Researcher: The target is a DUF1659 domain-containing protein from Tissierella.

Target sequence: MAIDVLKEKLTLRLEFDDGVVNGKQKVHPKTFAQIKTTADDLNLHAAAKTIASLQNRPLLKVQRIETTSLIEE

Starting nanobody, numbered sequentially along the chain: QVQLVESGGGLVQAGGSLRLSCAASGRTLRILGYGWFRQAPGKEREFVAAILTIFGETYYADSVKGRFTISRDNAKNTVYLQMNSLKPEDTAVYYCAAADDSLDYDSEEDYDYWGQGTQVTVSS

The predicted pose of the binder on its target:
């Protein structure tokens, strides 16, 4: 028995600093919900930094989120 | 606030070409991507093409792949849809849209700003 892995979706999520409210760090997310699953981490991070340079808020985090299916062959 | 104005629609014979333009103004630096949608009479509005600010990635509905090309001129804040090999079924009002904080490129619900639309009519 073999299990195939199918990459279904790649999401890029940027978290921007949105200040502190009631002692708690607030974040403002910007999200590309579907991008090509073949994008590599180096290029994703570089592109995120370029996008962030156009914003008025500091970039706190860059997240790659993959959804995969595990399929019994 | 972002304003979008489409232009370039018109009447064209099947097999012909048109280029649509979408001029964006206002706070455009925050936009994650632009999309083109279309609506034929009596039908639901459907996704046509999108261009994302990340890598300039482009996406197309299956019905237009190989015939339509979306592109962007950052200096002019303008998005284009080059439509080649037009068919009568491409007849519709074409809308430009832009997304600010969340973008699933083929989900019209994610687009925050919309133009007024431009009519494209393809005669047989």
């Amino acid at each position: 028995m073999a299990i195939d892995v199918l990459k279904e979706k790649l999401t890029l999520r940027l978290e921007f600093d949105d200040g502190v409210v009631n002692g708690k760090q607030k974040v403002h997310p910007k999200t590309f919900a579907q991008i090509k699953t073949t994008a590599d981490d180096l290029n994703l991070h570089a592109a995120a930094k370029t996008i962030a340079s156009l914003q008025n808020r500091p970039l706190l985090k860059v997240q790659r989120i993959e959804t995969t299916s595990l399929i019994e062959e | 606030q972002v304003q979008l104005v489409e232009s370039g629609g018109g009447l064209v014979q099947a097999g012909g070409s048109l280029r649509l333009s979408c001029a964006a103004s206002g706070r455009t630096l925050r936009i994650l991507g632009y999309g083109w949608f279309r609506q034929a009479p009596g039908k639901e509005r459907e996704f046509v093409a999108a261009i994302l600010t990340i890598f300039g990635e482009t996406y197309y509905a299956d019905s237009v792949k190989g015939r339509f090309t979306i592109s962007r001129d950052n200096a002019k804040n303008t998005v284009y849809l080059q439509m080649n090999s037009l068919k009568p079924e491409d007849t519709a009002v074409y809308y430009c849209a832009a997304a600010d904080d969340s973008l699933d490129y083929d989900s019209e619900e994610d687009y925050d700003y919309w133009g007024q639309g431009t009519q494209v009519t393809v005669s047989s």

Modeller: Every structure here, and every gain, loss or lack of change, is a computed estimate rather than a measurement.

Researcher: The first candidate changes the binder's leucine 32 to glycine, glutamate 57 to arginine, serine 102 to leucine and tyrosine 105 to phenylalanine. What happens?

Modeller: On the target, Leu32 rests against Lys30 and Phe32, Glu57 hydrogen-bonds to the Lys36 backbone, Ser102 grazes Thr31, and Tyr105 lies against Gln34. Predicted binding is greatly reduced, with no reliable pose. Glycine removes packing and arginine puts positive charge near a lysine, but neither can be singled out. We keep the starting design.

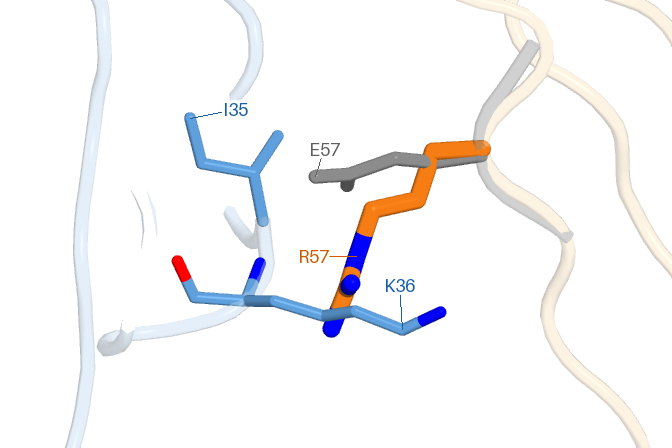
Glutamate 57 to arginine, overlaid on the earlier pose near target Ile35 and Lys36, with the old side chain gray, the new one orange and target residues blue. In every panel, a dashed line is a polar contact in that particular model; the text goes by what most predictions agree on, which may be fewer bonds.

Researcher: What about leucine 103 to isoleucine, in CDR3?

Modeller: Leu103 pairs its backbone with that of the target's Thr31 and Ala33. This mutation is predicted to improve binding and gives us a new working design. Ile103 keeps the pairing and adds packing against the target's Phe32. Its branch close to the backbone probably suits an extended strand while placing carbon beside the ring.

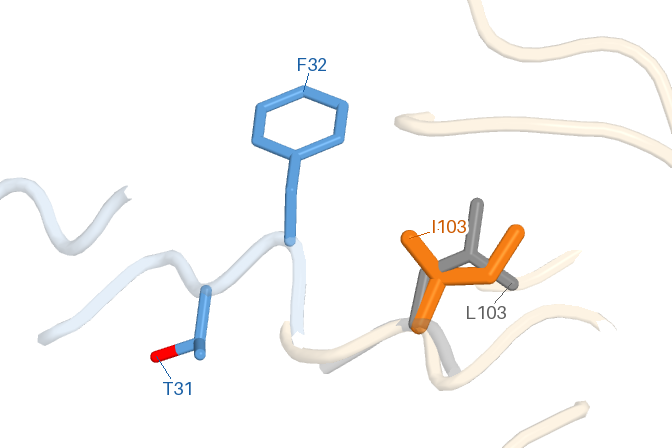
Leucine 103 to isoleucine, with target Thr31 and Phe32.

Researcher: Take isoleucine 54 to threonine, phenylalanine 55 to valine, aspartate 101 to glutamate and isoleucine 103 back to leucine.

Modeller: In CDR2, Ile54 touches the target's Phe32 and Ala47, and Phe55 covers its Asn43, Leu44 and Ala47. Asp101 forms a salt bridge with target Lys30, hydrogen-bonds to His28 and pairs with the Thr31 backbone, while Ile103 has the contacts just described. The candidate comes out far behind in the prediction and finds no convincing placement. A polar threonine on a largely nonpolar patch may contribute, as may undoing the previous gain.

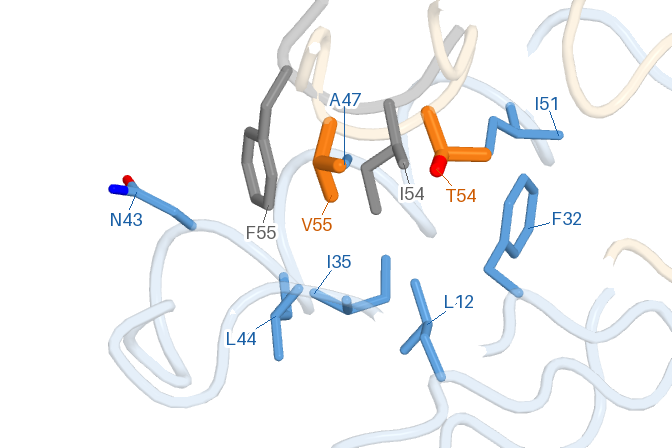
Isoleucine 54 to threonine and phenylalanine 55 to valine, with target Leu12, Phe32, Leu44 and Ala47.

Researcher: And leucine 32 to valine with aspartate 101 to asparagine?

Modeller: Both original residues meet the target's Lys30, Leu32 by packing and Asp101 by charge. The result is a large predicted loss, and the pose is uncertain. Shortening one side chain and neutralizing the other could loosen the hold on that lysine from both sides.

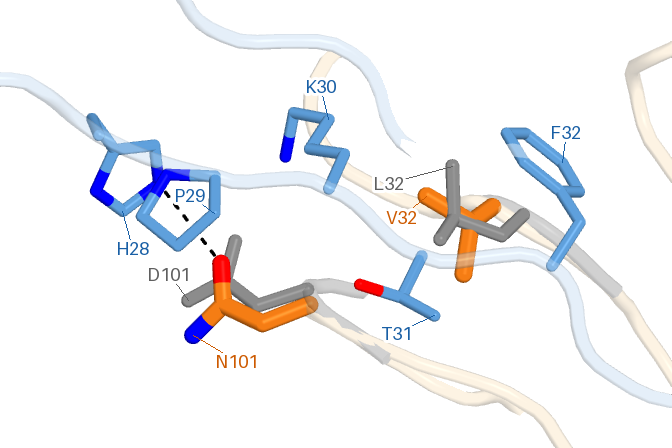
Leucine 32 to valine and aspartate 101 to asparagine, with target His28, Lys30 and Phe32.

Researcher: Suppose we combine arginine 30 to aspartate, phenylalanine 55 to tyrosine, threonine 58 to serine and isoleucine 103 to proline.

Modeller: Arg30 only brushes the target's Lys30 and Gln55, as Thr58 does its Lys36. Phe55 sits on the target's helix, and Ile103 pairs with its backbone. Predicted affinity is much lower, with no dependable complex. Proline is a plausible cause because it lacks the amide hydrogen used in backbone pairing, though it isn't tested alone.

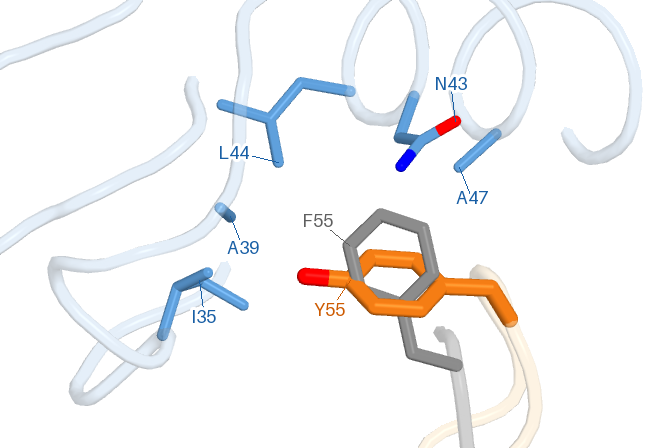
Phenylalanine 55 to tyrosine, with target Asn43, Leu44 and Ala47.

Researcher: In CDR1, how about leucine 29 to serine and arginine 30 to glutamine?

Modeller: Leu29 skims the target's Leu54 and Gln55, and Arg30 its Lys30 and Gln55. The pair comes out ahead in the prediction and joins the working design. The new residues touch the same neighbours just as lightly, so contacts don't explain the gain. Removing positive charge near the target's Lys30 might help, as might replacing a poorly buried leucine.

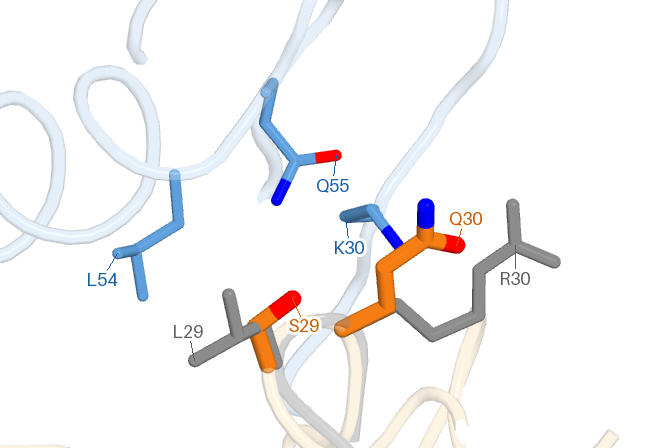
Leucine 29 to serine and arginine 30 to glutamine, with target Lys30, Leu54 and Gln55.

Researcher: What do serine 102 to leucine and tyrosine 105 to leucine do?

Modeller: Ser102 has marginal contact with the target's Thr31, and Tyr105 leans on its Gln34. The mutations are predicted to impair binding severely, leaving no trustworthy pose. Extra bulk between the backbone-pairing residues 101 and 103 may disturb the loop, or Gln34 may need a flat ring against it.

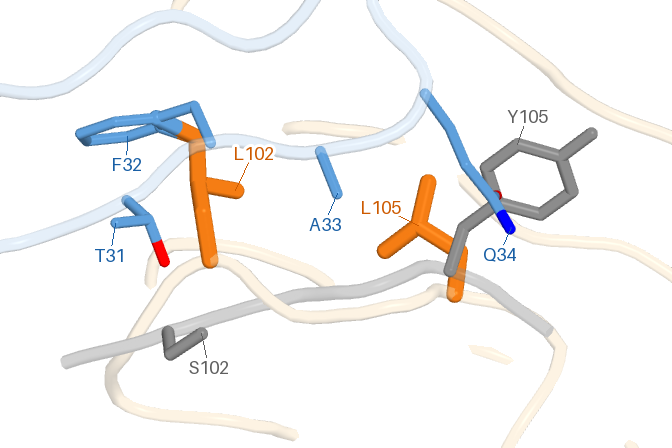
Serine 102 to leucine and tyrosine 105 to leucine, with target Thr31 through Gln34.

Researcher: Consider isoleucine 54 to tyrosine, tyrosine 59 to asparagine, aspartate 101 to proline and serine 102 to tyrosine.

Modeller: Ile54 now nestles among the target's Phe32, Ile35, Ala47 and Ile51. Tyr59 packs against target Lys36 and bonds to its backbone, Asp101 holds His28, Lys30 and Thr31, and Ser102 sits beside Thr31. Predicted binding falls sharply, and no arrangement is credible. Tyrosine could crowd the nonpolar patch, and proline gives up the salt bridge, but the causes can't be separated.

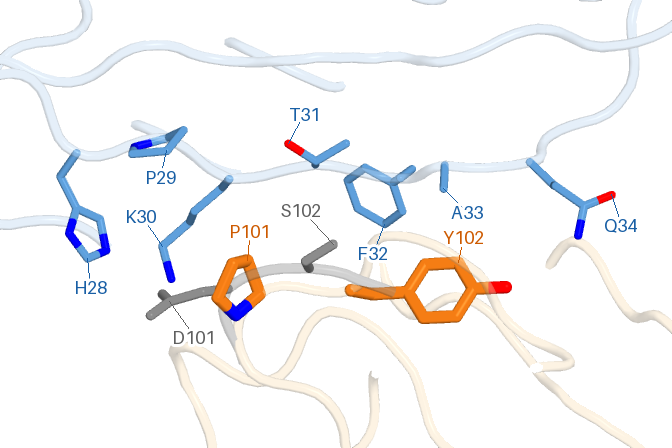
Aspartate 101 to proline and serine 102 to tyrosine, overlaid on the earlier pose along target His28 through Gln34.

Researcher: How do aspartate 101 to glutamate and tyrosine 105 to phenylalanine fare together?

Modeller: Asp101 supplies the charge for the target's Lys30, and Tyr105 the ring against its Gln34. Predicted binding is essentially unchanged, so the working design stays. Glu101 preserves the aspartate's interactions, and Phe105 still covers Gln34. Elsewhere, binder Ser29 and Gln30 engage target Leu54 and binder Glu57 reaches target Ile35, while Asp106 loses its hydrogen bond to Gln34. Keeping the acid and the ring seems sufficient here.

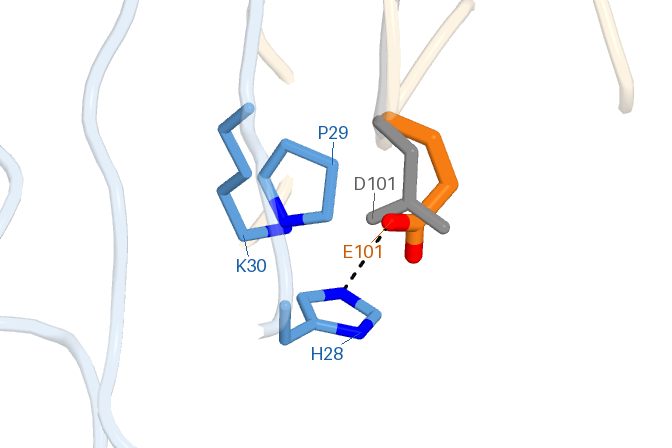
Aspartate 101 to glutamate, with target His28, Pro29 and Lys30.

Researcher: What about phenylalanine 55 to glycine and serine 102 to glycine?

Modeller: Phe55 lies over the target's Asn43, Leu44 and Ala47, whereas Ser102 hardly meets its Thr31. This candidate falls far behind in the prediction, without a well-defined pose. Glycine leaves nothing to cover the helix, and both loops may become too flexible.

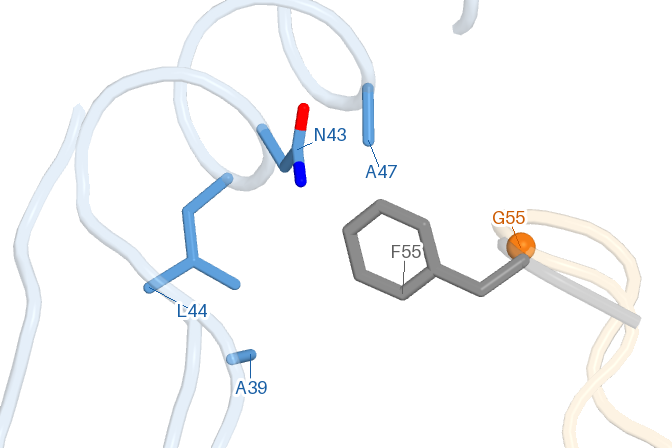
Phenylalanine 55 to glycine, overlaid on the earlier pose near target Asn43, Leu44 and Ala47.

Researcher: Within CDR2, take isoleucine 54 to valine, phenylalanine 55 to leucine, glutamate 57 to glutamine and tyrosine 59 to phenylalanine.

Modeller: Ile54 and Phe55 cover the target's patch around Phe32 and Ala47, and Glu57 and Tyr59 both bond to its Lys36 backbone. Predicted affinity is higher, and the whole set enters the working design. Val54 contacts target Leu12 and Phe32, Leu55 contacts Asn43 and Ala47, and Gln57 keeps the bond to Lys36. Phe59 loses its hydrogen bond but packs against target Ile35 and Lys36, while the binder's Thr58 backbone gains a bond to Lys36. Smaller nonpolar side chains may let the loop settle better, although the credit belongs to the group.

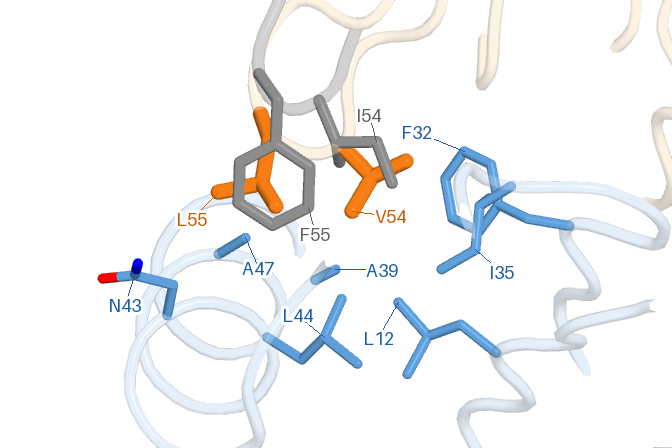
Isoleucine 54 to valine and phenylalanine 55 to leucine, with target Leu12, Phe32, Asn43 and Ala47.

Researcher: From there, leucine 55 to tryptophan and phenylalanine 59 to methionine?

Modeller: Leu55 fits against the target's Asn43 and Ala47, and Phe59 against its Ile35 and Lys36. There is a heavy predicted loss, and the binder's position becomes unclear. Tryptophan may be too large beside the helix, and flexible methionine may replace a flat ring poorly.

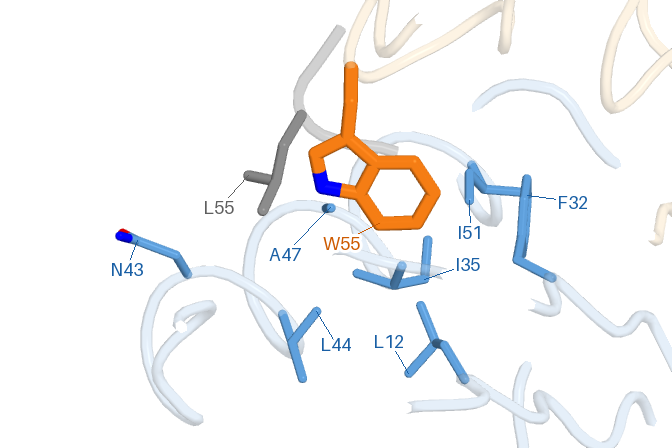
Leucine 55 to tryptophan, with target Ile35, Asn43, Leu44 and Ala47.

Researcher: And serine 29 to asparagine alone?

Modeller: In the working design, Ser29 hydrogen-bonds through its backbone to the target's Gln55. The candidate comes out about level in the prediction, so serine stays. Asn29 retains that bond and adds contact with target Leu54. Since the bond uses the backbone, either small polar side chain can probably serve.

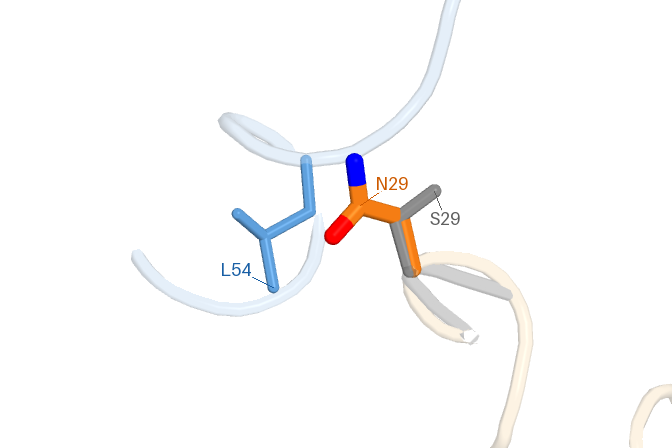
Serine 29 to asparagine, with target Leu54.

Researcher: What does leucine 52 to proline do?

Modeller: Leu52 presses against the target's Phe32. Predicted binding is strongly reduced. Pro52 still reaches that ring, but the surroundings shift. Binder Val54 leaves target Leu12 for Ala47 and Thr50, binder Leu55 loses Asn43, and binder Ser29 loses its bond to Gln55, although binder Leu32 picks up target Ile51. Proline likely reshapes CDR2, so keeping the local contact isn't enough.

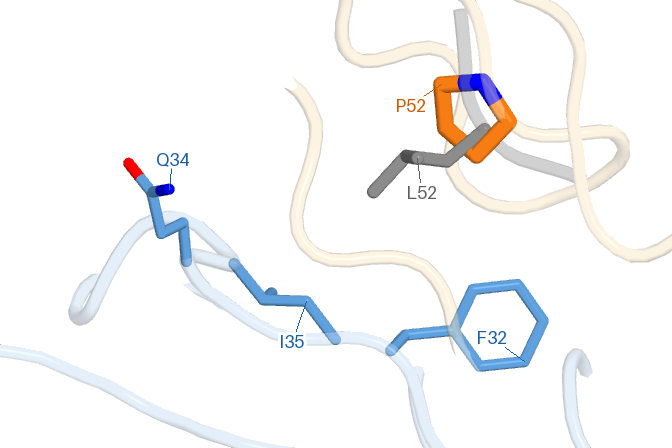
Leucine 52 to proline, with target Phe32, Gln34 and Ile35.

Researcher: In CDR3, consider aspartate 101 to glutamate, serine 102 to aspartate, aspartate 104 to tyrosine and aspartate 106 to threonine.

Modeller: Asp101 holds the target's Lys30, and Ser102 borders its Thr31. Asp104 lies against target Ala33 and Gln34, and both it and Asp106 hydrogen-bond to Gln34. The combination is predicted to impair binding greatly and yields no reliable structure. Glu101 is tolerated in an earlier candidate, so suspicion falls on the other mutations, which may disrupt the loop or its hold on Gln34.

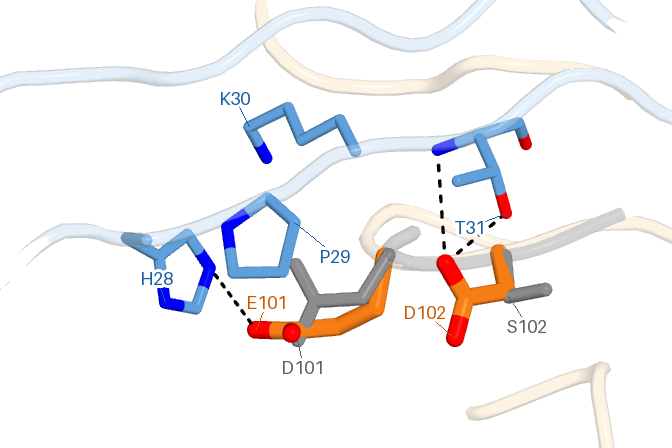
Aspartate 101 to glutamate and serine 102 to aspartate, with target His28 through Thr31.

Researcher: How about serine 29 to glycine, leucine 52 to phenylalanine, phenylalanine 59 to methionine and aspartate 101 to alanine?

Modeller: On the target, these residues meet Gln55, Phe32, Ile35 with Lys36, and the His28 to Thr31 stretch, respectively. Predicted affinity is far lower, and the pose is unresolved. Alanine cannot make the salt bridge or the bond to His28, but the altered CDR2 packing could matter as much.

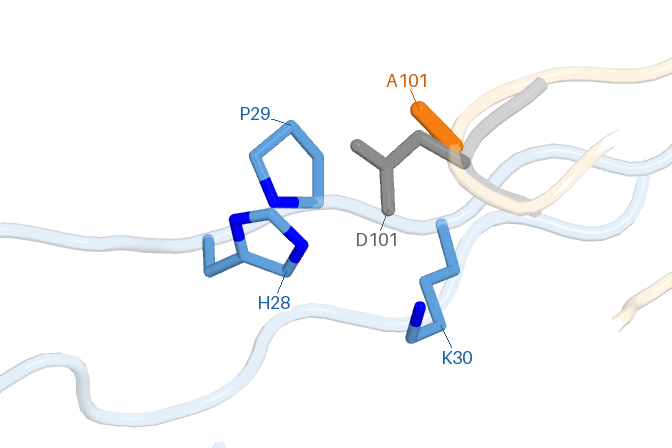
Aspartate 101 to alanine, with target His28, Pro29 and Lys30.

Researcher: Suppose we change valine 54 to isoleucine, glycine 56 to aspartate, glutamine 57 to aspartate and phenylalanine 59 to tyrosine.

Modeller: Val54 touches the target's Leu12 and Phe32, Gly56 has no stable partner, and Gln57 and Phe59 flank its Lys36. The candidate comes out behind in the prediction. Ile54 adds target Ala47 and Ile51, Tyr59 regains its hydrogen bond, and Asp56 finds no lasting contact. However, Asp57 only packs against Lys36, and both it and binder Thr58 lack the earlier bonds to that residue. Aspartate may be too short at 57, or the turn may need glycine at 56.

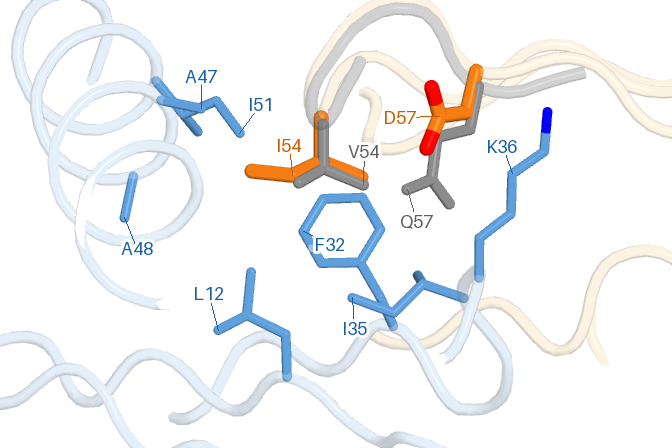
Valine 54 to isoleucine and glutamine 57 to aspartate, with target Leu12, Phe32, Lys36, Ala47 and Ile51.

Researcher: What about just leucine 55 back to phenylalanine?

Modeller: Leu55 rests on the target's Asn43 and Ala47. The reversal brings a large predicted loss. Phe55 contacts target Leu12, Ile35, Leu44 and Ala47, while binder Val54 loses Leu12. The ring appears to intrude on its neighbour's place. Earlier working designs carry phenylalanine, so this preference for leucine may depend on the rest of the loop.

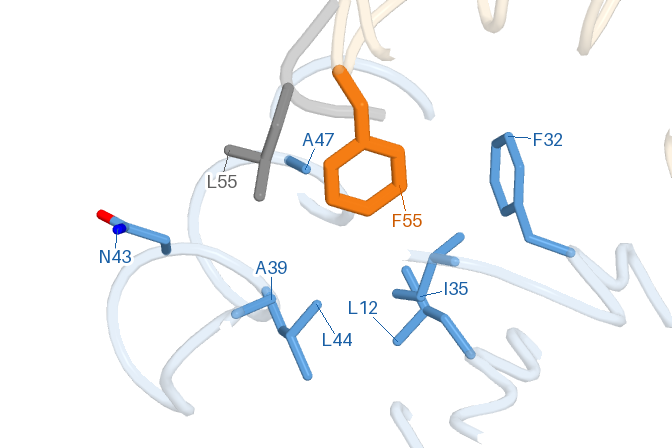
Leucine 55 to phenylalanine, with target Leu12, Ile35, Leu44 and Ala47.

Researcher: And threonine 53 to tryptophan, aspartate 101 to asparagine, isoleucine 103 to leucine and aspartate 106 to glutamate?

Modeller: Thr53 lightly touches the target's Phe32 and Ile51, Asp101 pairs with its Lys30, Ile103 packs against its Phe32, and Asp106 bonds to its Gln34. Predicted binding is reduced. Trp53 makes no consistent contact, Asn101 trades the salt bridge for a hydrogen bond, Leu103 loses Phe32, and Glu106 keeps Gln34. Binder Val54 slides from target Leu12 and Phe32 to Ala47, Thr50 and Ile51, and binder Leu55 loses Asn43. The weaker charge pairing and poorer cover of Phe32 could both contribute.

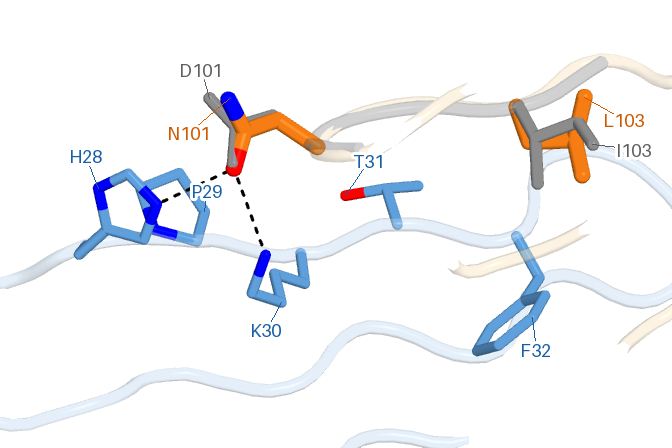
Aspartate 101 to asparagine and isoleucine 103 to leucine, with target His28, Lys30, Thr31 and Phe32.

Researcher: Which design is best overall?

Modeller: It is the working design with Ser29, Gln30, Val54, Leu55, Gln57, Phe59 and Ile103. It comes out far ahead of the start in the prediction, with a confidently modelled interface.

Its sequence: QVQLVESGGGLVQAGGSLRLSCAASGRTSQILGYGWFRQAPGKEREFVAAILTVLGQTFYADSVKGRFTISRDNAKNTVYLQMNSLKPEDTAVYYCAAADDSIDYDSEEDYDYWGQGTQVTVSS

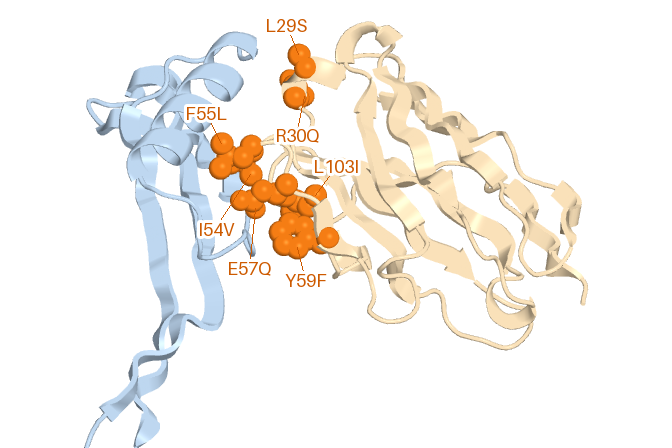
The whole final complex, with the target pale blue, the binder pale orange and side chains that differ from the start as orange spheres.

Researcher: So what does this target want from a binder?

Modeller: The predictions favor a CDR3 that pairs with the target's backbone at Thr31 and Ala33, with an acid at binder position 101 for target Lys30 and His28. They favor nonpolar cover for target Phe32, from the binder's Leu32, Leu52, Val54 and Ile103, with leucine at 55 against the helix. The best design meets target Ile35 and Lys36 with Gln57, the Thr58 backbone and a ring at 59, and surrounds target Gln34 with Asp104, a ring at 105 and Asp106. Polar residues suit the edge at binder positions 29 and 30.

The clearest things to avoid are proline at binder position 52 and, in this CDR2, phenylalanine at 55. Replacing Ser102, shrinking Leu32, removing the charge at 101 or putting proline in the paired strand also accompanies predicted losses, though only alongside other mutations. Extra contacts alone bring no assured gain, and the predictions favor side chains that fit without displacing their neighbours.